The target, a CsbD-like domain-containing protein from Chloroflexota: MNYDILRDKWDQVQGELMKWWERLNDDDLQRIDGSSDELARLLQERYGYSQQEALFQIDEFLEKTEAKLHLLQQQR

The starting antibody Fv: VH: QVQLVQSGAEVKKPGSSVKVSCKASGGSFRHSVIIWVRQAPGQGLEWMGRIVPRLGLINYAQKFQGRVTITADKSTTTAYMELSSLRSEDTAVYYCARNDLRKLIGIFEDWGQGTLVTVSS VL: DIQMTQSPSTLSASVGDRVTITCRASQSVRDDLAWYQQKPGKAPKLLIYKASSLQSGVPSRFSGSGSGTEFTLTISSLQPDDFATYYCQQSRTDSLTFGQGTKLEIK

In silico complex, binder last:
């Protein structure tokens, strides 16, 4: 993993962001556009997270969303 | 228990480059935030940059922009800091430090032992 | 980058004294501030995180306070082991800058 995984998977995962973070809206998704930096900044703004907490949230989102996408690819 | 082991001391000539390694063991490199900090003799701690390998995020202190390159190698769980165009004022101890994102503590608990880089003619 | 300014640069004190060190940020870092202690030849050691939370294993005579742009580290009754240099660091942004340090010396 030597690249921004959110950017690589943006088309697959952007629909899941608002389920994970209800305070994000459609304009926020356009600003993020696959940028982990922008997502972290928005999470800090909307939820009052520190940089560390925002990065933790993104890390956990990607772990669970990646596993979900992998599982669906293995099914019919 | 995370351990950060840095490469050994180096003596460099002005105008050359140095690349310091920081090997992490005993924890997940995947979830790491790694910073590089230096300390010139008798001086304070100076943040140089940060890497978040999983997210591909790399940030440099404004002072070092253009001279510092920070990288990571997941397969060897090693981070690197390279400083180019060395001058005598770059003589310092260079530290790496690590935070584990899964702990939710936004601070650096784990520090390497430091690497002395001496720049002299 | 956010500038972190500590005062004083050097502080002389005696065992038993109450000591206060100040850290000021050039813009708000909310409570995303840590304090480190460093002794000669050693890597820094974390003392306080989130402005006021005491790290495990750190003596209760250490305390932190503040938010926004102004923060303090207080040692309520100085001990011989506390003579060291102290640094603040902000973690609000991805530019993780340190203060210039405060050297605490024996009087």
């Amino acid at each position: 993993m030597n690249y921004d995984i959110l950017r690589d998977k943006w088309d697959q995962v952007q629909g899941e962001l608002m389920k994970w973070w209800e305070r994000l809206n459609d304009d926020d998704l356009q600003r993020i556009d696959g940028s982990s930096d922008e997502l972290a900044r928005l999470l800090q703004e909307r939820y009052g997270y520190s940089q560390q907490e925002a990065l933790f949230q993104i890390d956990e989102f990607l772990e669970k969303t990646e596993a979900k996408l992998h599982l669906l690819q293995q099914q019919r | 228990q995370v351990q950060l082991v840095q490469s050994g001391a180096e003596v460099k000539k002005p105008g050359s480059s140095v690349k310091v390694s920081c090997k992490a063991s005993g924890g997940s490199f995947r979830h790491s935030v790694i910073i590089w900090v230096r300390q010139a003799p008798g001086q304070g701690l100076e943040w140089m940059g940060r890497i978040v390998p999983r997210l591909g995020l790399i940030n440099y202190a404004q002072k070092f922009q253009g001279r510092v390159t920070i990288t990571a190698d997941k397969s060897t769980t090693t981070a690197y800091m390279e400083l180019s165009s060395l001058r005598s004022e770059d003589t310092a101890v260079y530290y790496c430090a690590r935070n584990d994102l899964r702990k939710l503590i936004g601070i650096f608990e784990d520090w390497g032992q430091g690497t002395l880089v001496t720049v002299s003619s | 980058d956010i500038q972190m300014t500590q005062s004083p640069s050097t502080l002389s004190a005696s065992v038993g004294d109450r000591v206060t060190i100040t850290c000021r940020a050039s813009q708000s870092v909310r409570d995303d501030l840590a304090w480190y202690q460093q002794k000669p030849g050693k890597a820094p050691k974390l003392l306080i995180y989130k402005a006021s939370s005491l790290q495990s294993g750190v003596p209760s005579r250490f305390s932190g306070s503040g938010s926004g742009t102004e923060f303090t580290l207080t040692i309520s009754s100085l001990q011989p082991d506390d003579f060291a240099t102290y640094y603040c660091q902000q973690s609000r942004t991805d530019s993780l800058t340190f203060g210039q340090g405060t050297k605490l010396e024996i009087k």

The site is mostly helical, with hydrophobic L55, F56 and I58 lying among acidic D37, E53, D59 and E63, next to a loop at G48–S50. Target residues carry no prefix, H: and L: mark the heavy and light chains, and numbering is sequential along each. Every structure and binding change here comes from computer prediction, with nothing measured in the lab. The parent is the best design going into each round.

Round 1 tries H:L55Y, H:L57Y, H:G106N and L:R30M. Computed binding is much weaker, and the variant has no reliable pose. In the parent, H:L55 rests on I58 and H:L57 on S36 and D37. Two tyrosines may crowd that patch, but the swaps cannot be judged separately.

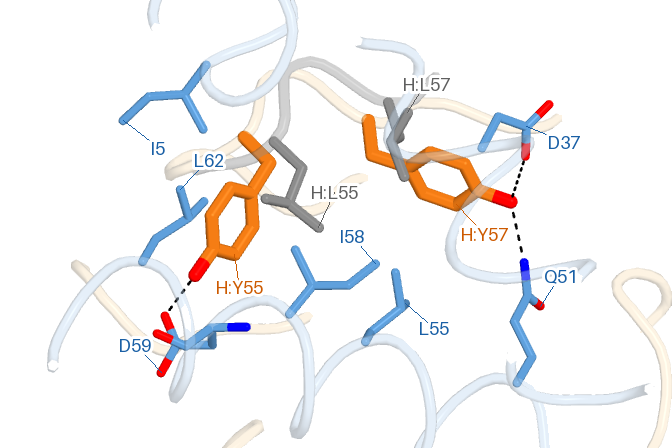
H:L55Y and H:L57Y near D37, L55 and I58, with old side chains gray, new ones orange and target residues blue. Only one of the repeated predictions is pictured each time, with dashes for its possible hydrogen bonds; the description keeps to bonds found in a majority of the models.

Round 2 pairs H:H31R with H:L55F. Binding-wise, the variant is predicted to improve, and it becomes the parent. Histidine at H:31 hydrogen-bonded to D59, whereas arginine forms salt bridges with D59 and E63. The leucine at H:55 lay against I58, while phenylalanine also reaches I5, S36, L55 and D59. Both changes make sense: positive charge for an acidic patch, and a broader nonpolar face for a largely hydrophobic one.

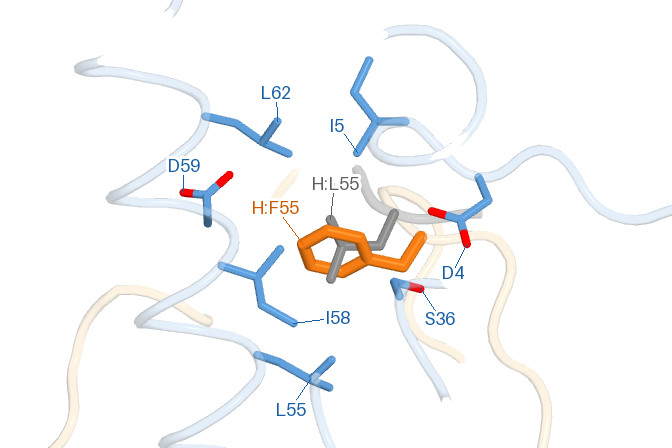
H:L55F among target I5, S36, L55, I58 and D59.

Round 3 brings H:F108I, L:R30N and L:R92Y. Against the target, this form is modelled as far worse than the parent. L:R92 had hydrogen-bonded to the backbone of G48 and Y49, while the other two residues only grazed the target. With no dependable pose, the cause stays open.

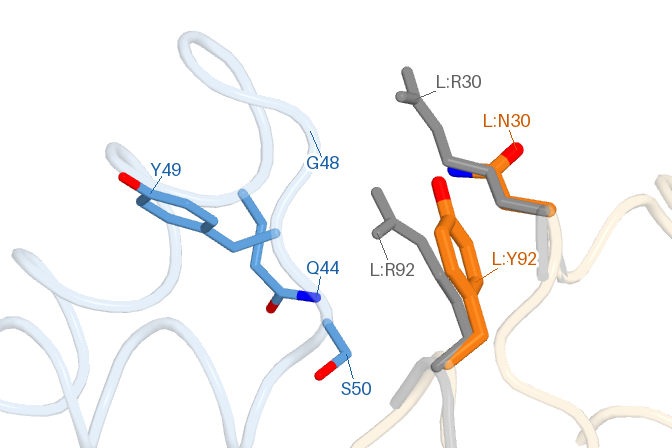
L:R92Y and L:R30N, overlaid on the parent's pose beside Q44, G48, Y49 and S50.

Round 4 makes H:R54T, H:F55L, H:L101G and L:D32H. The variant is predicted to bind far less strongly, and its placement is uncertain. It gives up the H:R54 salt bridges to D59 and E63, the new phenyl ring, and the leucine covering L55 and D59. Those losses plausibly outweigh any benefit from removing L:D32's negative charge near E53.

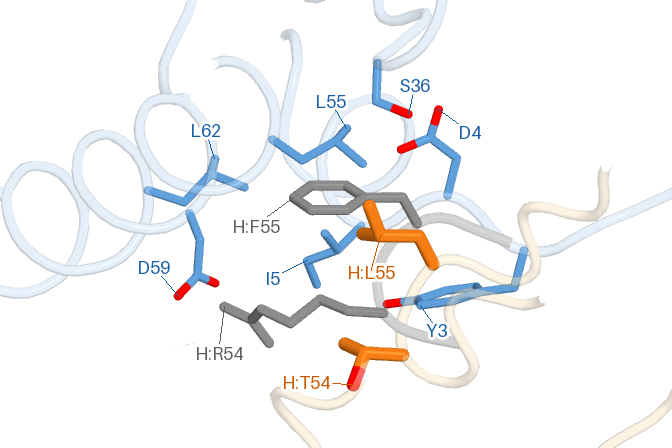
H:F55L and H:R54T, overlaid on the parent's pose near I5, L55 and D59.

Round 5 combines H:G56P, H:L104P, L:R92Y and L:D94Q. The computed result is tighter binding, so all four carry forward. H:P56 rests against Y3, replacing glycine's backbone hydrogen bonds to N2 and Y3. H:P104 keeps the leucine's contact with F56, and both prolines may stiffen their loops. L:Y92 trades arginine's bonds to G48 and Y49 for contact with S50, so this swap from round 3 can work in other company. L:Q94 stays against Q51 without putting a negative charge beside D37.

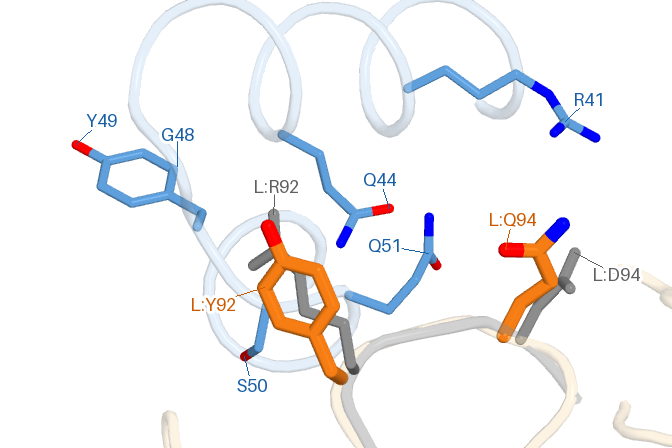
L:R92Y and L:D94Q with target Q44, Y49, S50 and Q51.

Round 6 tries H:R30S, H:I107G, L:V29A and L:L96Q. Predicted binding improves, making this the parent. The contacts don't really explain why: H:R30 only brushed E63, L:Q96 only brushes Q52, and the other positions have no stable contact. Elsewhere, H:L57 gains L55 and H:R102 gains F56, while H:R54 loses its bridge to E63, so the effect may be indirect.

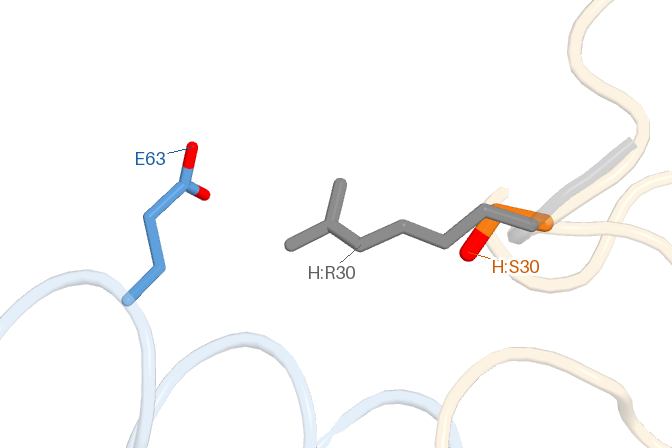
H:R30S and target E63.

Round 7 makes H:F55Y, H:N99H, H:R102N and H:I105L. This form is expected to perform far worse than the parent, and no trustworthy pose emerges. H:R102 had bridged D59, E60 and E63, which neutral asparagine cannot do. H:N99's hydrogen bond to Q52 is also at risk, and the H:55 ring gains a hydroxyl in mostly nonpolar surroundings. Any of these could hurt.

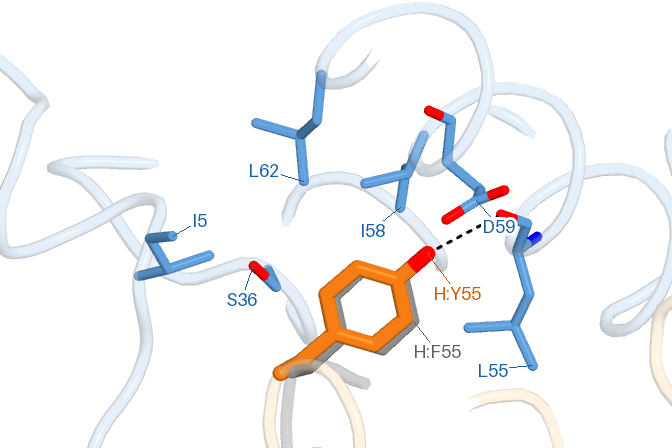
H:F55Y near I5, S36, L55 and I58.

Round 8 pairs H:S28T with L:S91G. The variant is expected to bind about as strongly, and the parent stays. H:28 makes no stable contact with either side chain, and L:91 only skims the S50–Q52 stretch, so both positions look tolerant of these small changes.

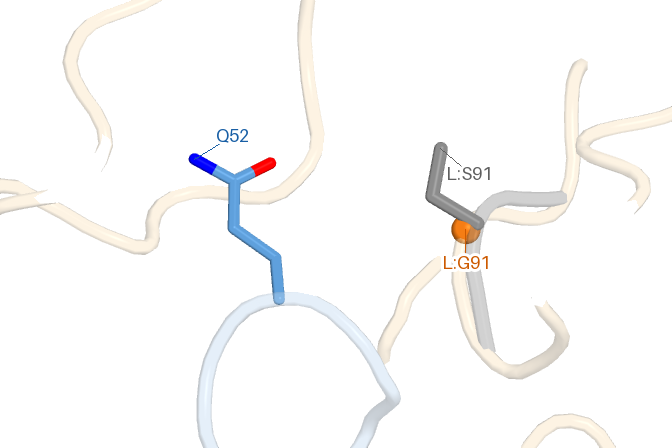
L:S91G beside target Q52.

Round 9 tries H:P56G and H:N99D. Computed binding is much weaker. Glycine recovers its backbone bonds to N2 and Y3, and H:D99 hydrogen-bonds to Q52 just as asparagine did, so the contacts alone explain little. A looser loop, or an extra negative charge facing an acidic target, could be responsible.

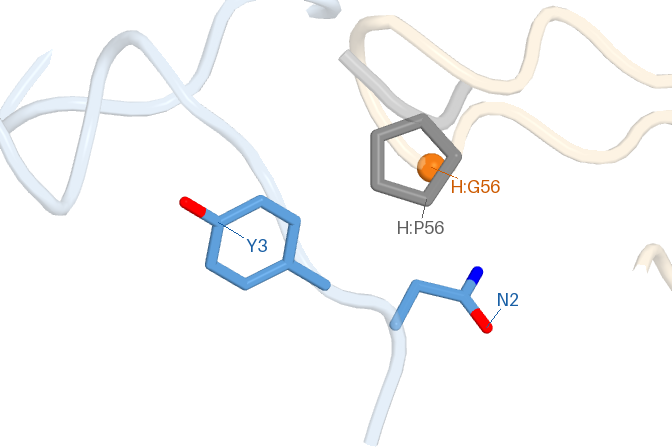
H:P56G with target N2 and Y3.

Round 10 brings H:R31Y, H:R50L, H:R102Y and L:K50R. Binding-wise, the variant is predicted to be severely impaired, with no settled pose. The parent's H:R31 and H:R102 both bridge to D59, H:R50 hydrogen-bonds to Q51, and L:K50 pairs with E53. The light-chain swap conserves charge, so losing three heavy-chain arginines is the likelier problem.

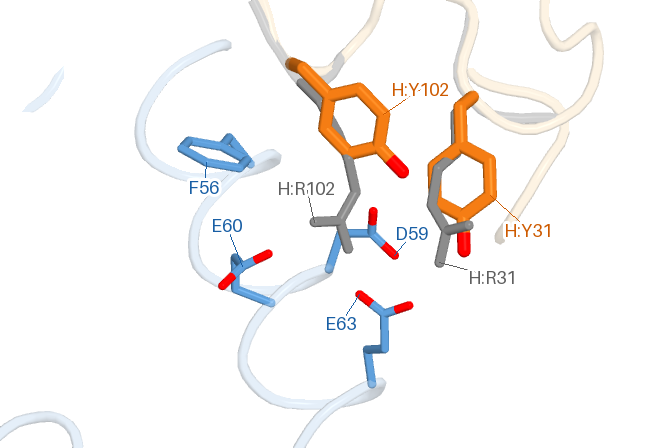
H:R102Y and H:R31Y, overlaid on the parent's pose near F56, D59, E60 and E63.

Round 11 combines H:R31L, H:L101F and L:Y92I. Against the target, this form is modelled as far worse, and it cannot be placed reliably. Leucine cannot replace the H:R31 bridge to D59, phenylalanine may be too bulky where H:L101 meets L55 and D59, and isoleucine lacks the ring that lay along Q44, Y49 and S50.

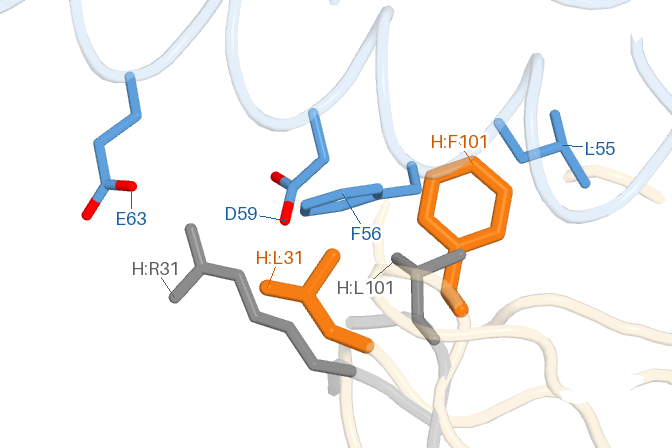
H:L101F and H:R31L, overlaid on the parent's pose near L55, F56, D59 and E63.

Round 12 makes H:V52A and H:L57V. The variant is predicted to bind far less strongly, again without a credible pose. H:V52 just reached L55, and H:L57 lay against D37 and L55. Shortening both may leave target L55 poorly covered.

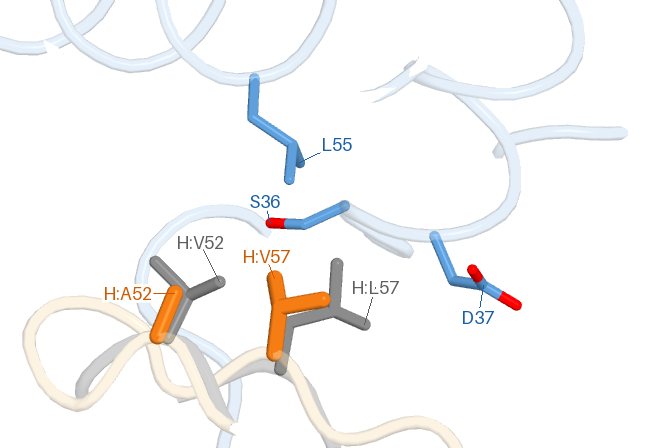
H:L57V and H:V52A, overlaid on the parent's pose by S36, D37 and L55.

Round 13 tries H:F55L, H:I105T, H:F108A and L:Y92N. The computed outcome is weaker binding. H:L55 keeps the backbone bond to I5 but loses the ring's packing with I5, S36, L55 and I58. L:N92 likewise keeps a backbone bond to Q44 and loses the tyrosine's packing. Since H:105 and H:108 hardly reached the target, the missing rings at H:55 and L:92 are the natural suspects.

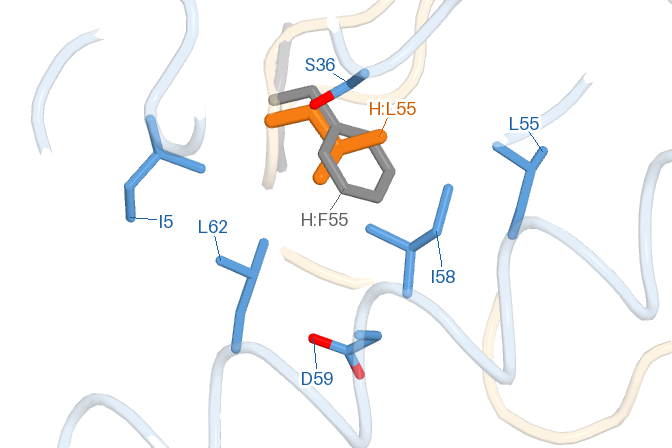
H:F55L among I5, S36, L55 and I58.

Round 14 pairs H:V52I with H:R102P. Predicted binding is impaired. Isoleucine makes fuller contact with L55 than valine did, and proline still touches F56, but the H:102 salt bridges to D59, E60 and E63 disappear. The lost charge, or a proline-constrained loop, probably costs more than the added packing returns.

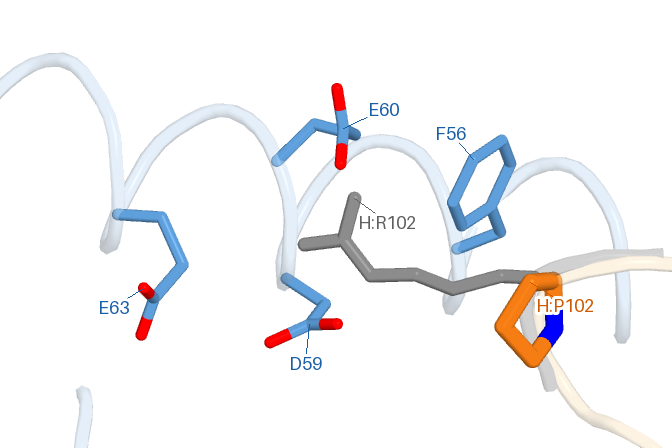
H:R102P facing F56, D59, E60 and E63.

Round 15 brings H:F55Y, H:P56R, H:I105M and H:F108L. This form is predicted to do far worse than the parent. H:Y55 hydrogen-bonds to D59 and reaches L62, but loses target L55 and the backbone bond to I5. H:R56 merely skims N2, Y3 and D4, where proline sat against Y3. The other two positions lose their faint touch on Q52. Every variant with tyrosine at H:55 has fared badly, though always alongside other swaps.

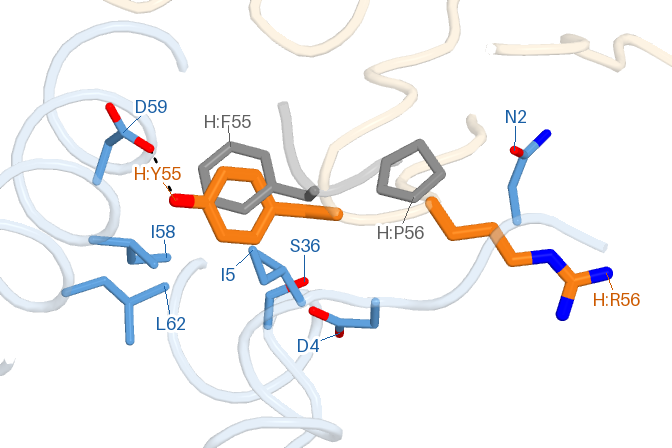
H:F55Y and H:P56R near N2, D4, I5, I58, D59 and L62.

Round 16 combines H:V52F, H:F108I and L:S91G. The variant is predicted to bind more strongly, and it takes over as parent. Where valine scarcely reached L55, H:F52 lies against both Q52 and L55. H:L101 gains F56 and a backbone bond to Q52, although the H:N99 bond to Q52 and the H:R102 bridge to E60 go. H:I108 has no stable contact and L:S91G was part of a neutral pair in round 8, so the new ring is the likeliest contributor, though it is not tested alone.

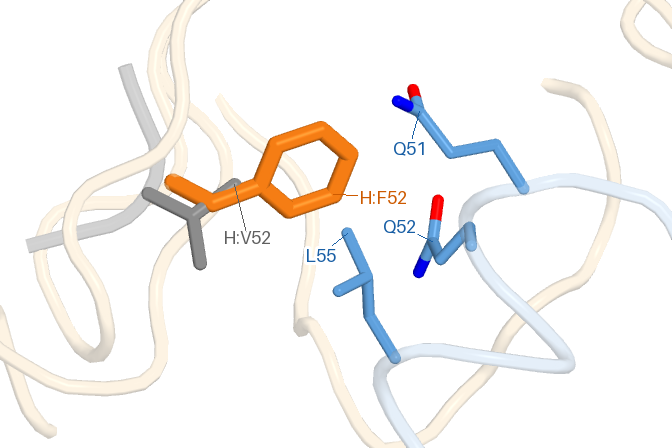
H:V52F with target Q51, Q52 and L55.

Round 17 makes H:R31Y, H:F52L, H:N59H and H:R102E. Computed binding is much weaker, and the pose shifts. H:Y31 trades the D59 salt bridge for contacts with F56 and E60, H:L52 keeps L55 but loses Q52, and H:H59 picks up D37. H:E102 loses the bridges to D59 and E63 and only grazes F56. Reversing a charge beside that acidic cluster plausibly helps push the antibody out of position.

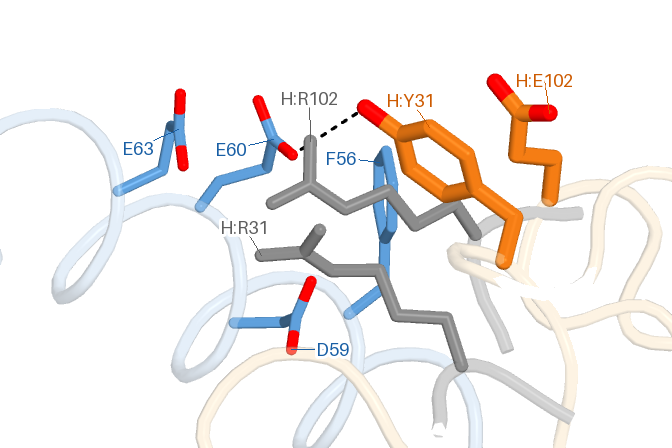
H:R31Y and H:R102E near F56, D59, E60 and E63.

The best design overall comes from round 16 and carries the swaps from rounds 2, 5, 6 and 16. It has a confidently modelled interface and is predicted to bind far better than the start.

Its sequence: VH: QVQLVQSGAEVKKPGSSVKVSCKASGGSFSRSVIIWVRQAPGQGLEWMGRIFPRFPLINYAQKFQGRVTITADKSTTTAYMELSSLRSEDTAVYYCARNDLRKPIGGIEDWGQGTLVTVSS VL: DIQMTQSPSTLSASVGDRVTITCRASQSARDDLAWYQQKPGKAPKLLIYKASSLQSGVPSRFSGSGSGTEFTLTISSLQPDDFATYYCQQGYTQSQTFGQGTKLEIK

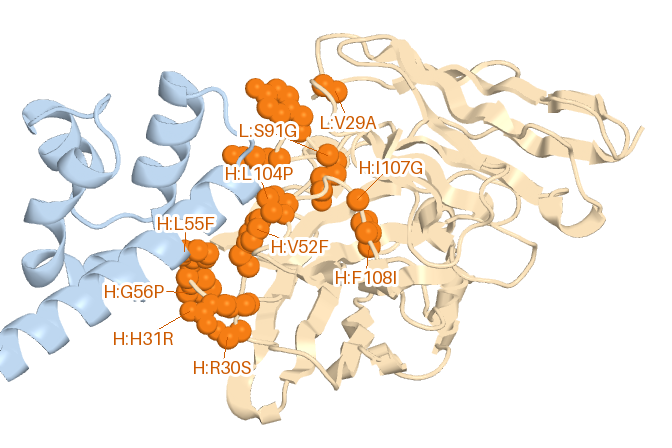
The whole final complex, with the target pale blue, the binder pale orange and side chains that differ from the start as orange spheres.

So what does this target want? The predictions favor nonpolar cover around target L55: phenylalanine at H:52 and H:55, the latter also reaching I5 and I58, and leucine at H:57 and H:101. Prolines at H:56 and H:104 suit Y3 and F56. Beside that patch they favor positive charge, with H:R31, H:R54 and H:R102 converging on D59, H:R102 also reaching E63, and L:R30 and L:K50 meeting E53. The G48–Q51 stretch takes tyrosine at L:92 and neutral glutamine at L:94, with H:R50 also hydrogen-bonding to Q51.

They disfavor removing the arginines around D59, adding acidic residues at H:99 or H:102, shrinking the side chains around target L55, and putting tyrosine at H:55. Because the swaps always come in groups, these are patterns across variants, and no single residue's contribution is established.